# Designing a minibinder against a Diaporthe DUF7053 domain-containing protein

The target is a DUF7053 domain-containing protein from Diaporthe.

Target sequence: MPSEATITTTLATGVKEEAVIASLHNHEVYIKVTCPHLIDYKKISGEPAVGQSCVYEVTDKRPIGQTTFRLTLVNQPKGIDATVDGKSPTGSIHIESKWSVTSGRIEESIAIDSNAIMKRMIKGSVEKSHPEHHQSFVQAAQA

Starting binder: GNSEFKIFVKMLSLIFKADDDDDEDDEEVVKEFFKLFLKFLKIAEKGGNETATYLLNKLFGLVPDDDIDYDDLKKLVKKYL

Here is the predicted structure of the unmutated complex.
Amino acid sequence: MPSEATITTTLATGVKEEAVIASLHNHEVYIKVTCPHLIDYKKISGEPAVGQSCVYEVTDKRPIGQTTFRLTLVNQPKGIDATVDGKSPTGSIHIESKWSVTSGRIEESIAIDSNAIMKRMIKGSVEKSHPEHHQSFVQAAQA
Amino acid sequence: GNSEFKIFVKMLSLIFKADDDDDEDDEEVVKEFFKLFLKFLKIAEKGGNETATYLLNKLFGLVPDDDIDYDDLKKLVKKYL
């Protein structure tokens, strides 16, 4: 059974939702914000347009070594859908994220499909680190 | 040392057991894993143990990196005990 997390950030007065959505639709910003230890990425397929699948191969630095995963981004009218497909020594990891910027809030809904132990580890990590990602998208929107 | 490696091997075996199991038996495997994980984290933190840190990162691949606060990880682990 997938593990789920929801992270919500209230936007400060004066922050425009359309600007935050535009920062999410900028795939370079998305990748750099969500992968703060990014080594490199490359587009495998697709062009970024609302409803269109755009696939990237992303290489991220870890404390020891590095990891490469597939990231699928689909821009939505009020947000973005993201899918991560990766591997660990203990099996495949599949994460689906749905971002929505409405009603003065950023909402990130995350479904984690992995083994029972890894689901709990990833959920804990997401809940700890992702509020900072939301603030980074707000900062990008104001640049 | 030898004790970090033995704990690591047991942790790995529990992850593979959880991967093969899809019912409420997972709750006991998960609890046992997190008990060992707490023990492993204390060893890694106390000694500045590069071996324990290396083994942890090799095992989890996609586990968050230098944003991990050992105190926060211990709190997360205790949530599941």

All structures and changes in binding here are computed, not measured.

## Trial 1: I15A/F34N/F37Y/L59A

The I15A/F34N/F37Y/L59A variant is predicted to bind far worse than the starting design, and cannot be placed reliably on the target. Originally, binder Ile15 rests on target Thr90 and Ile117, while binder Phe34 and Phe37 cover target Met121. Smaller or more polar side chains probably weaken this hydrophobic core.

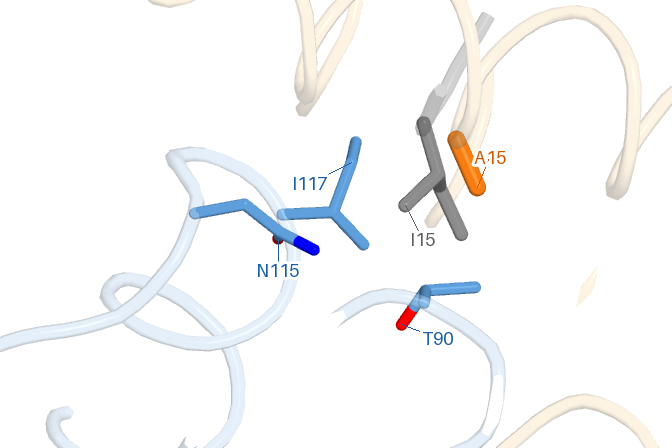
I15A near target Thr90, Asn115 and Ile117, with the old side chain gray, the new one orange and target residues blue. Here and below, any dashes link polar atoms that lie close in one sampled model; a bond that most other predictions lack is treated as absent in the text.

## Trial 2: E27Q/V29P/L62Q/D66V

In this binder, E27Q/V29P/L62Q/D66V boosts predicted binding. Binder Asp66 had no lasting contact, but in a shifted pose the valine packs against target Met121 and Ile122, its backbone hydrogen-bonding to target Arg62. Binder Gln62 trades leucine's packing on target Thr67 for a backbone hydrogen bond. Covering hydrophobic surface plausibly helps, though no replacement is tested alone. This variant becomes the incumbent.

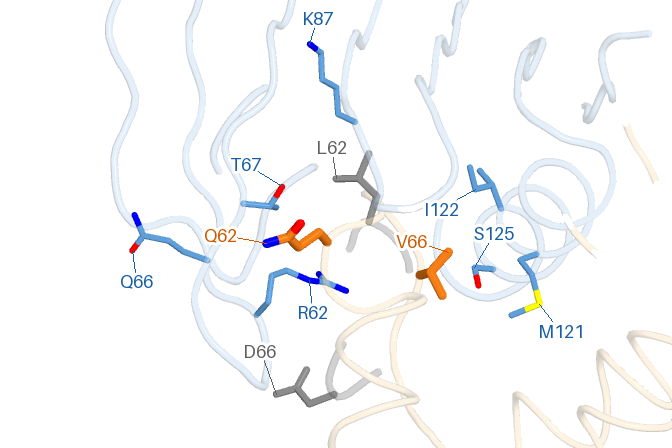
L62Q and D66V with target Arg62, Thr67, Met121 and Ile122.

## Trial 3: P29T/V63I

The bottom line on P29T/V63I is essentially unchanged predicted binding. Binder position 29 stays out of contact. Binder Ile63 keeps valine's packing on target Ile93, Met118 and Ile122 and adds Ser88, so this site seems to accept either branched side chain. The incumbent stays.

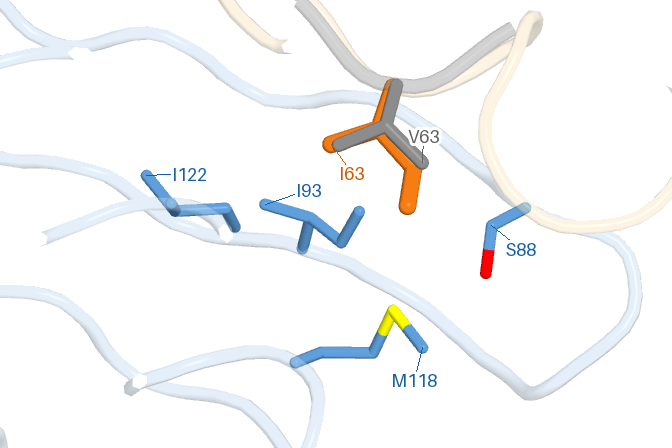
V63I among target Ser88, Ile93, Met118 and Ile122.

## Trial 4: I15F/F37N/Y54R/Y80A

Our model suggests that I15F/F37N/Y54R/Y80A severely hinders recognition of the target, leaving no dependable pose. In the incumbent, binder Phe37, Tyr54 and Tyr80 lie against target Met121, Ile64 and Arg120, respectively. Losing those rings could cost packing, while phenylalanine at binder position 15 may crowd target Thr90 and Ile117.

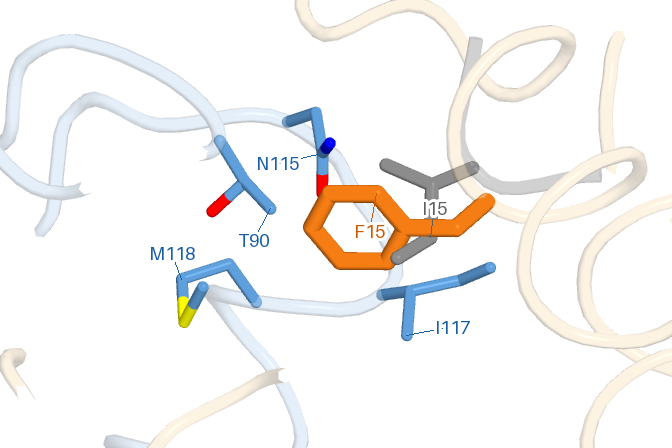
I15F beside target Thr90, Asn115, Ile117 and Met118.

## Trial 5: F34W/D72G

Predicted binding by F34W/D72G resembles that of the incumbent, which is retained. Binder Trp34 covers target Arg120 and Met121 as phenylalanine did. Glycine removes binder Asp72's salt bridge to target Lys128, so either that pair matters little or new contacts from binder Asp20 compensate.

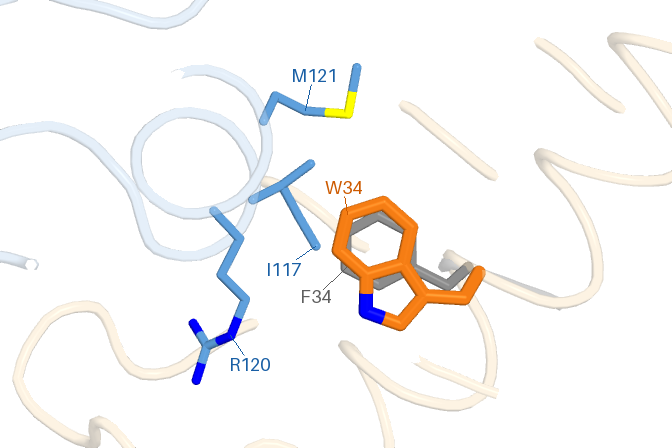
F34W against target Ile117, Arg120 and Met121.

## Trial 6: F33W/F60M/G61W/V66S

For F33W/F60M/G61W/V66S, the modelled interface binds far worse. The pose shifts, binder position 60 leaves target Met118 and Met121 for Pro89, and binder Ser66 loses valine's hold on target Met121 and Ile122. Binder Trp61 reaches target Thr67 and Lys87 but lacks glycine's backbone bond to target Arg62. The new contacts apparently cannot replace the hydrophobic ones lost.

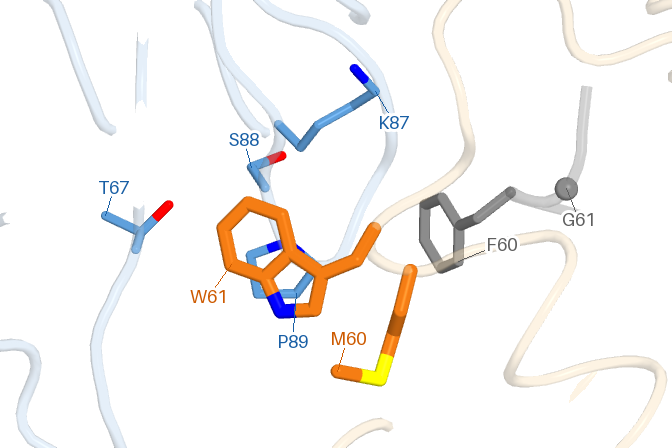
F60M and G61W near target Thr67, Lys87 and Pro89, with the old binder laid onto the new pose.

## Trial 7: D25H/L59K

Here D25H/L59K sharply reduces predicted binding. Binder position 25 makes no stable contact and position 59 only grazes target Pro89 and Thr90, so direct contacts explain little. The pose shifts, however, and binder Gly61 and Gln62 lose their backbone bonds to the target. Binder Leu59 may support that loop from helix 3.

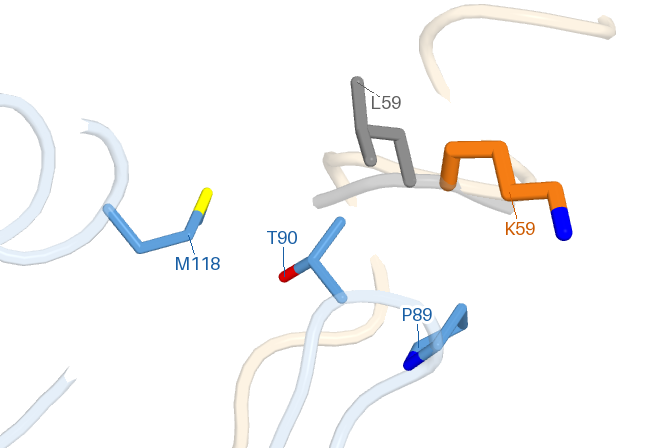
L59K near target Pro89, Thr90 and Met118.

## Trial 8: L12K/D23E/P64A/L73T

The verdict on L12K/D23E/P64A/L73T is poorer predicted binding. Binder Pro64 sat on target Phe69 and Val84; alanine keeps only Phe69, and binder Val66 loses target Met121. Proline may stiffen the loop usefully, though replacing the leucines could also disturb the binder's own packing.

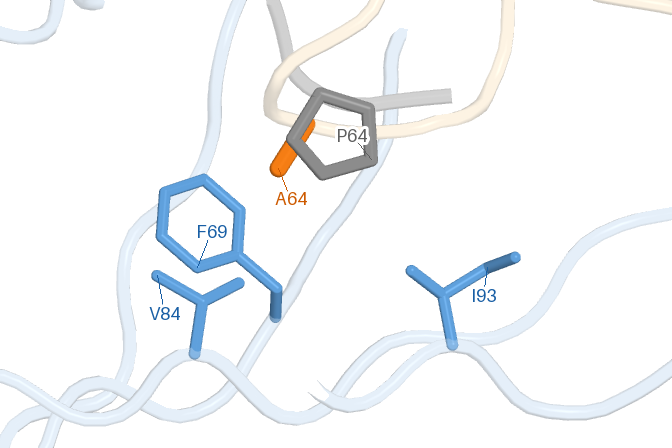
P64A beside target Phe69, Val84 and Ile93.

## Trial 9: I15L/A18V

The model suggests that I15L/A18V enhances recognition of the target. Binder Leu15 keeps target Thr90 and Ile117, adds Met118 and makes a backbone hydrogen bond to Asn115. Where binder Ala18 only brushed target Ala116, valine packs on Asn115 and Ile117. Together they seem to enclose the start of this target helix more fully, and both are carried forward.

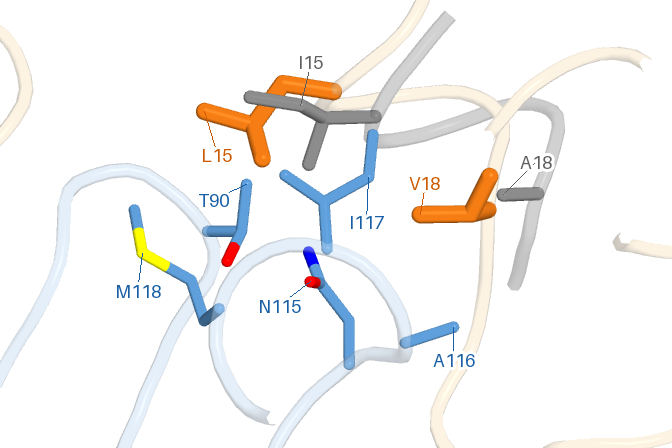
I15L and A18V around target Thr90, Asn115, Ile117 and Met118.

## Trial 10: D22E/F60L/Q62S/Y70F

Predicted binding by D22E/F60L/Q62S/Y70F trails far behind the incumbent's. Binder Glu22 loses aspartate's salt bridge to target Arg120, and binder Leu60 keeps target Met121 but loses Met118 and the backbone bond to Arg62. Binder Ser62 finds the backbone of target Lys87 and Ser88, apparently too little compensation.

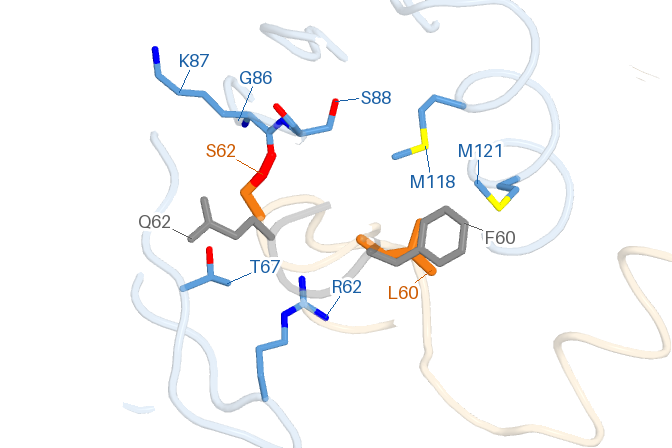
Q62S and F60L with target Arg62, Lys87, Ser88, Met118 and Met121.

## Trial 11: Q62E/I68T

The Q62E/I68T variant is expected to bind no differently, and is not kept. Binder Glu62 hydrogen-bonds to target Thr67 through its backbone, which needs no particular side chain. Binder Thr68 largely gives up isoleucine's packing on target Pro63, with no evident net cost.

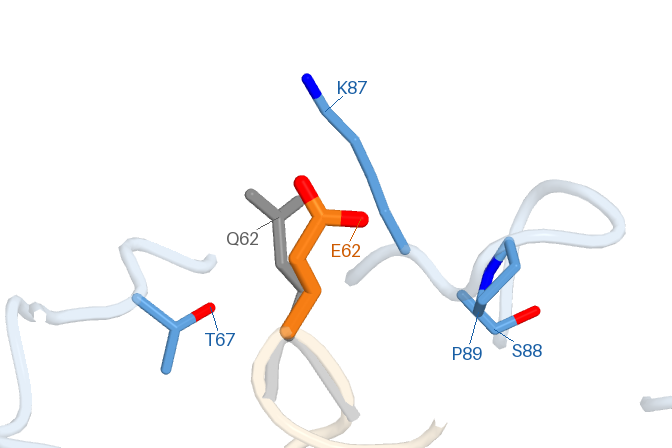
Q62E near target Thr67, Lys87, Ser88 and Pro89.

## Trial 12: D65E/Y80N

In this binder, D65E/Y80N strengthens predicted binding and gives the new incumbent. Binder Glu65, like aspartate, packs on target Val126 and hydrogen-bonds to His130. Binder Asn80 still touches target Arg120 but loses tyrosine's bond to its backbone. These contacts do not explain the gain, though the longer glutamate may let the loop settle: binder Gln62 regains a backbone bond to target Thr67, and binder Pro64 reaches target Gly86.

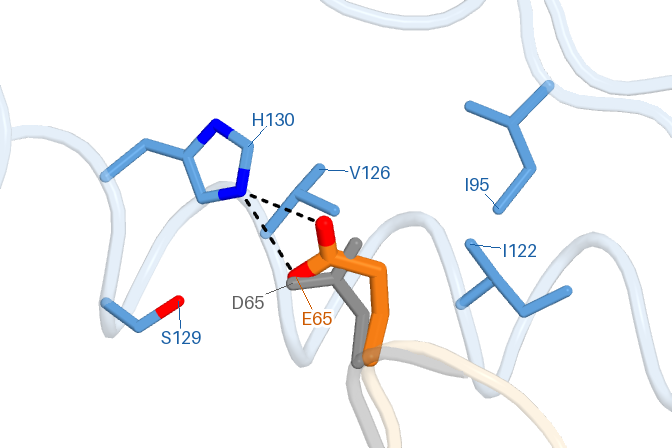
D65E beside target Val126, Ser129 and His130.

## Trial 13: L15E/D19Q

The bottom line on L15E/D19Q is little change in predicted binding. Binder Glu15 gives up target Ile117 but keeps Thr90 and Met118, and hydrogen-bonds to Ser88, Thr90 and Asn115. Binder Gln19 swaps a backbone bond with target Ala116 for bonds to Thr90 and Asn115. Polar contacts apparently can offset lost packing here. The incumbent stays.

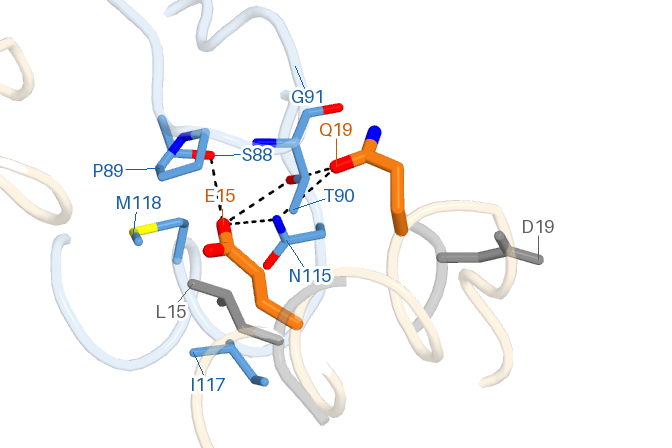
L15E and D19Q with target Ser88, Thr90, Asn115 and Met118.

## Trial 14: L15H/V30Y/P64N/V66L

Our model suggests that L15H/V30Y/P64N/V66L greatly impairs recognition, with no convincing pose. Every replaced residue packed on the target, including binder Val30 on Ile117 and Arg120, and binder Pro64 on Val84, Gly86 and Ile93. Added bulk and polarity may both spoil the fit.

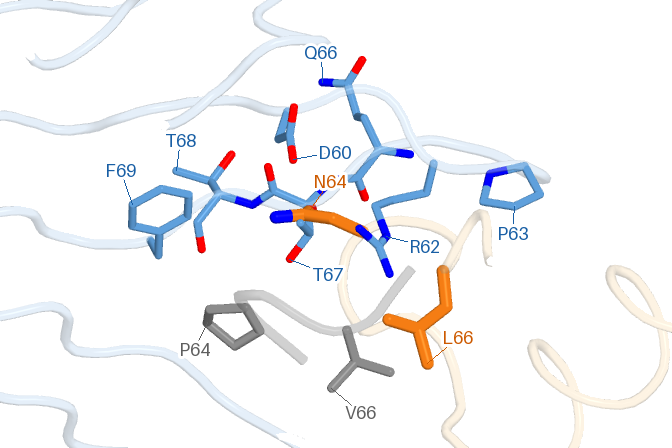
P64N and V66L laid onto the earlier design's pose, near target Arg62, Thr67 and Phe69.

## Trial 15: D20N/F33I

Predicted binding by D20N/F33I falls far short of the incumbent's, and the pose becomes uncertain. Binder Asp20 sits near target Asp113, so neutralizing it might seem helpful. Any benefit may be outweighed by losing binder Phe33's ring against target Ile117, or the aspartate may have a structural role.

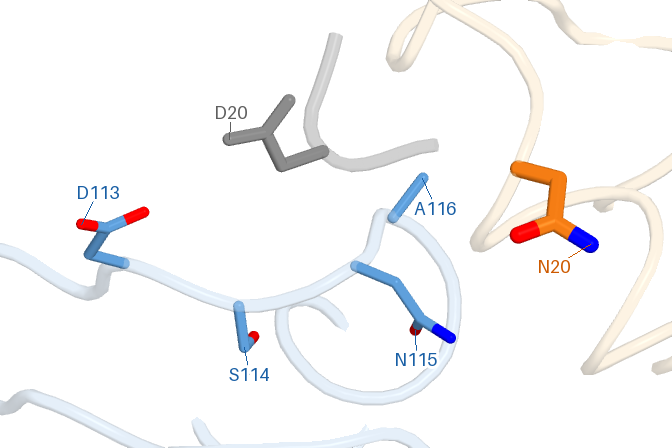
D20N laid onto the earlier design's pose, near target Asp113 and Asn115.

## Trial 16: D20F/I68K

The D20F/I68K variant is predicted to bind far worse, again without a reliable pose. Lysine replaces binder Ile68, which packed on target Pro63, and might repel target Arg62. Since threonine was tolerated there earlier, suspicion also falls on the repeated loss of binder Asp20, though neither trial isolates it.

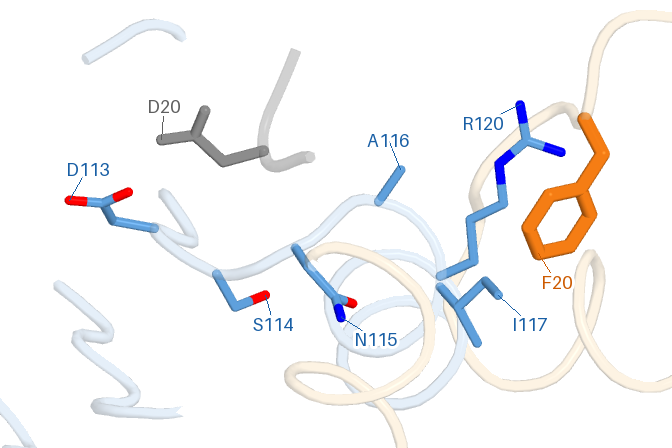
D20F laid onto the earlier design's pose, near target Asp113, Ala116 and Arg120.

## Trial 17: L15K/F37L/Q62F/D72Y

Here L15K/F37L/Q62F/D72Y greatly reduces predicted binding. Binder Phe62 spreads over the target around Gly86 to Ile93, and binder Tyr72 exchanges the salt bridge for bonds to target Ser125. But binder Leu37 no longer reaches target Met121, and binder Lys15 loses target Met118. The added contacts seem unable to repay losses at the core.

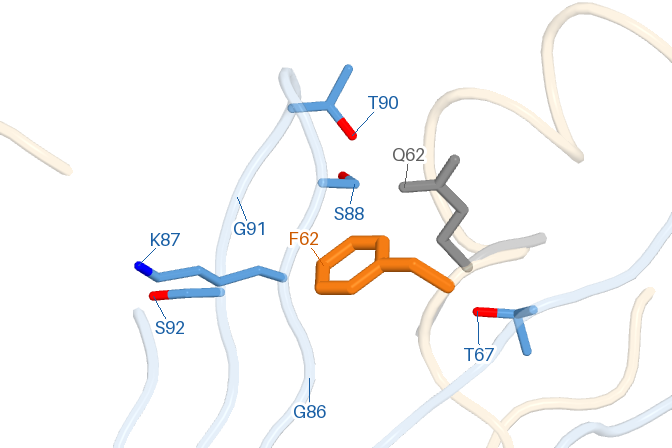
Q62F against target Gly86, Lys87, Ser88 and Gly91.

## Trial 18: P29E/V30A/D67E/I68L

The verdict on P29E/V30A/D67E/I68L is much poorer predicted binding, with no trustworthy pose. Alanine trims binder Val30, which packed on target Ile117 and Arg120. The changes to binder Asp67 and Ile68 are conservative, but could disturb the salt bridge to target Arg62 and the packing on Pro63.

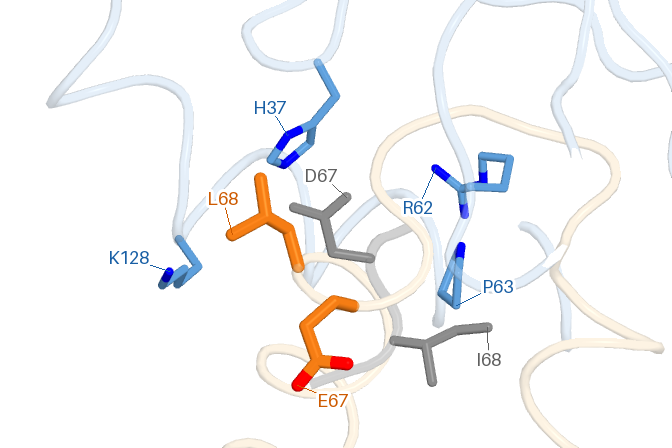
D67E and I68L laid onto the earlier design's pose, near target Arg62 and Pro63.

## Trial 19: L15N/N80S

The model suggests that L15N/N80S strongly hinders recognition. Binder Asn15 only skims target Ile117 and loses Thr90, Asn115 and Met118, while binder Ser80 hydrogen-bonds to target Arg120. Position 15 is the likelier cause: the shorter asparagine supplies neither leucine's packing nor the hydrogen bonds glutamate made.

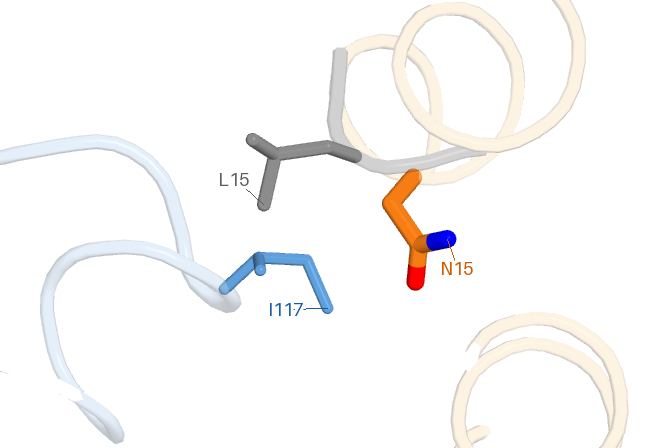
L15N beside target Ile117, with the old binder laid onto the new pose.

## What the target wants from a binder

The best design comes from trial 12. It carries I15L/A18V/E27Q/V29P/L62Q/D65E/D66V/Y80N and is predicted to bind far better than the start, with a confidently modelled interface.

Final binder: GNSEFKIFVKMLSLLFKVDDDDDEDDQEPVKEFFKLFLKFLKIAEKGGNETATYLLNKLFGQVPEVDIDYDDLKKLVKKNL

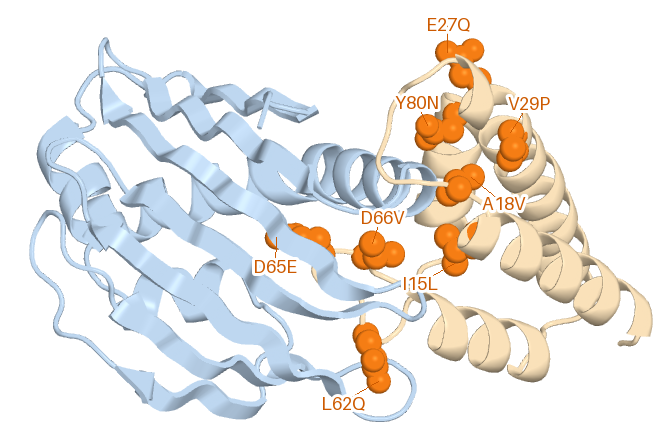
The final complex, with the target pale blue, the binder pale orange and side chains that differ from the start as orange spheres.

The predictions favor hydrophobic cover for the target helix bearing Ile117, Met118, Met121 and Ile122. On the binder, that means leucine at 15, valines at 18, 30 and 66, phenylalanines at 33, 37 and 60, and an aromatic at 34. Position 63 accepts valine or isoleucine, and glutamate can serve at 15, at least alongside Gln19.

They also favor preserving the binder loop after helix 3: Gly61 and Gln62 for backbone bonds to target Arg62 and Thr67, Pro64 against the target's strands, Glu65 toward His130 and Asp67 paired with Arg62.

The predictions discourage shrinking the core phenylalanines, putting short polar residues at binder 15 or 66, or trading core packing for extra contacts elsewhere. Binder Asp20 and Leu59 are best left alone despite their unpromising contacts. Because replacements always came in groups, each single-position preference remains an inference.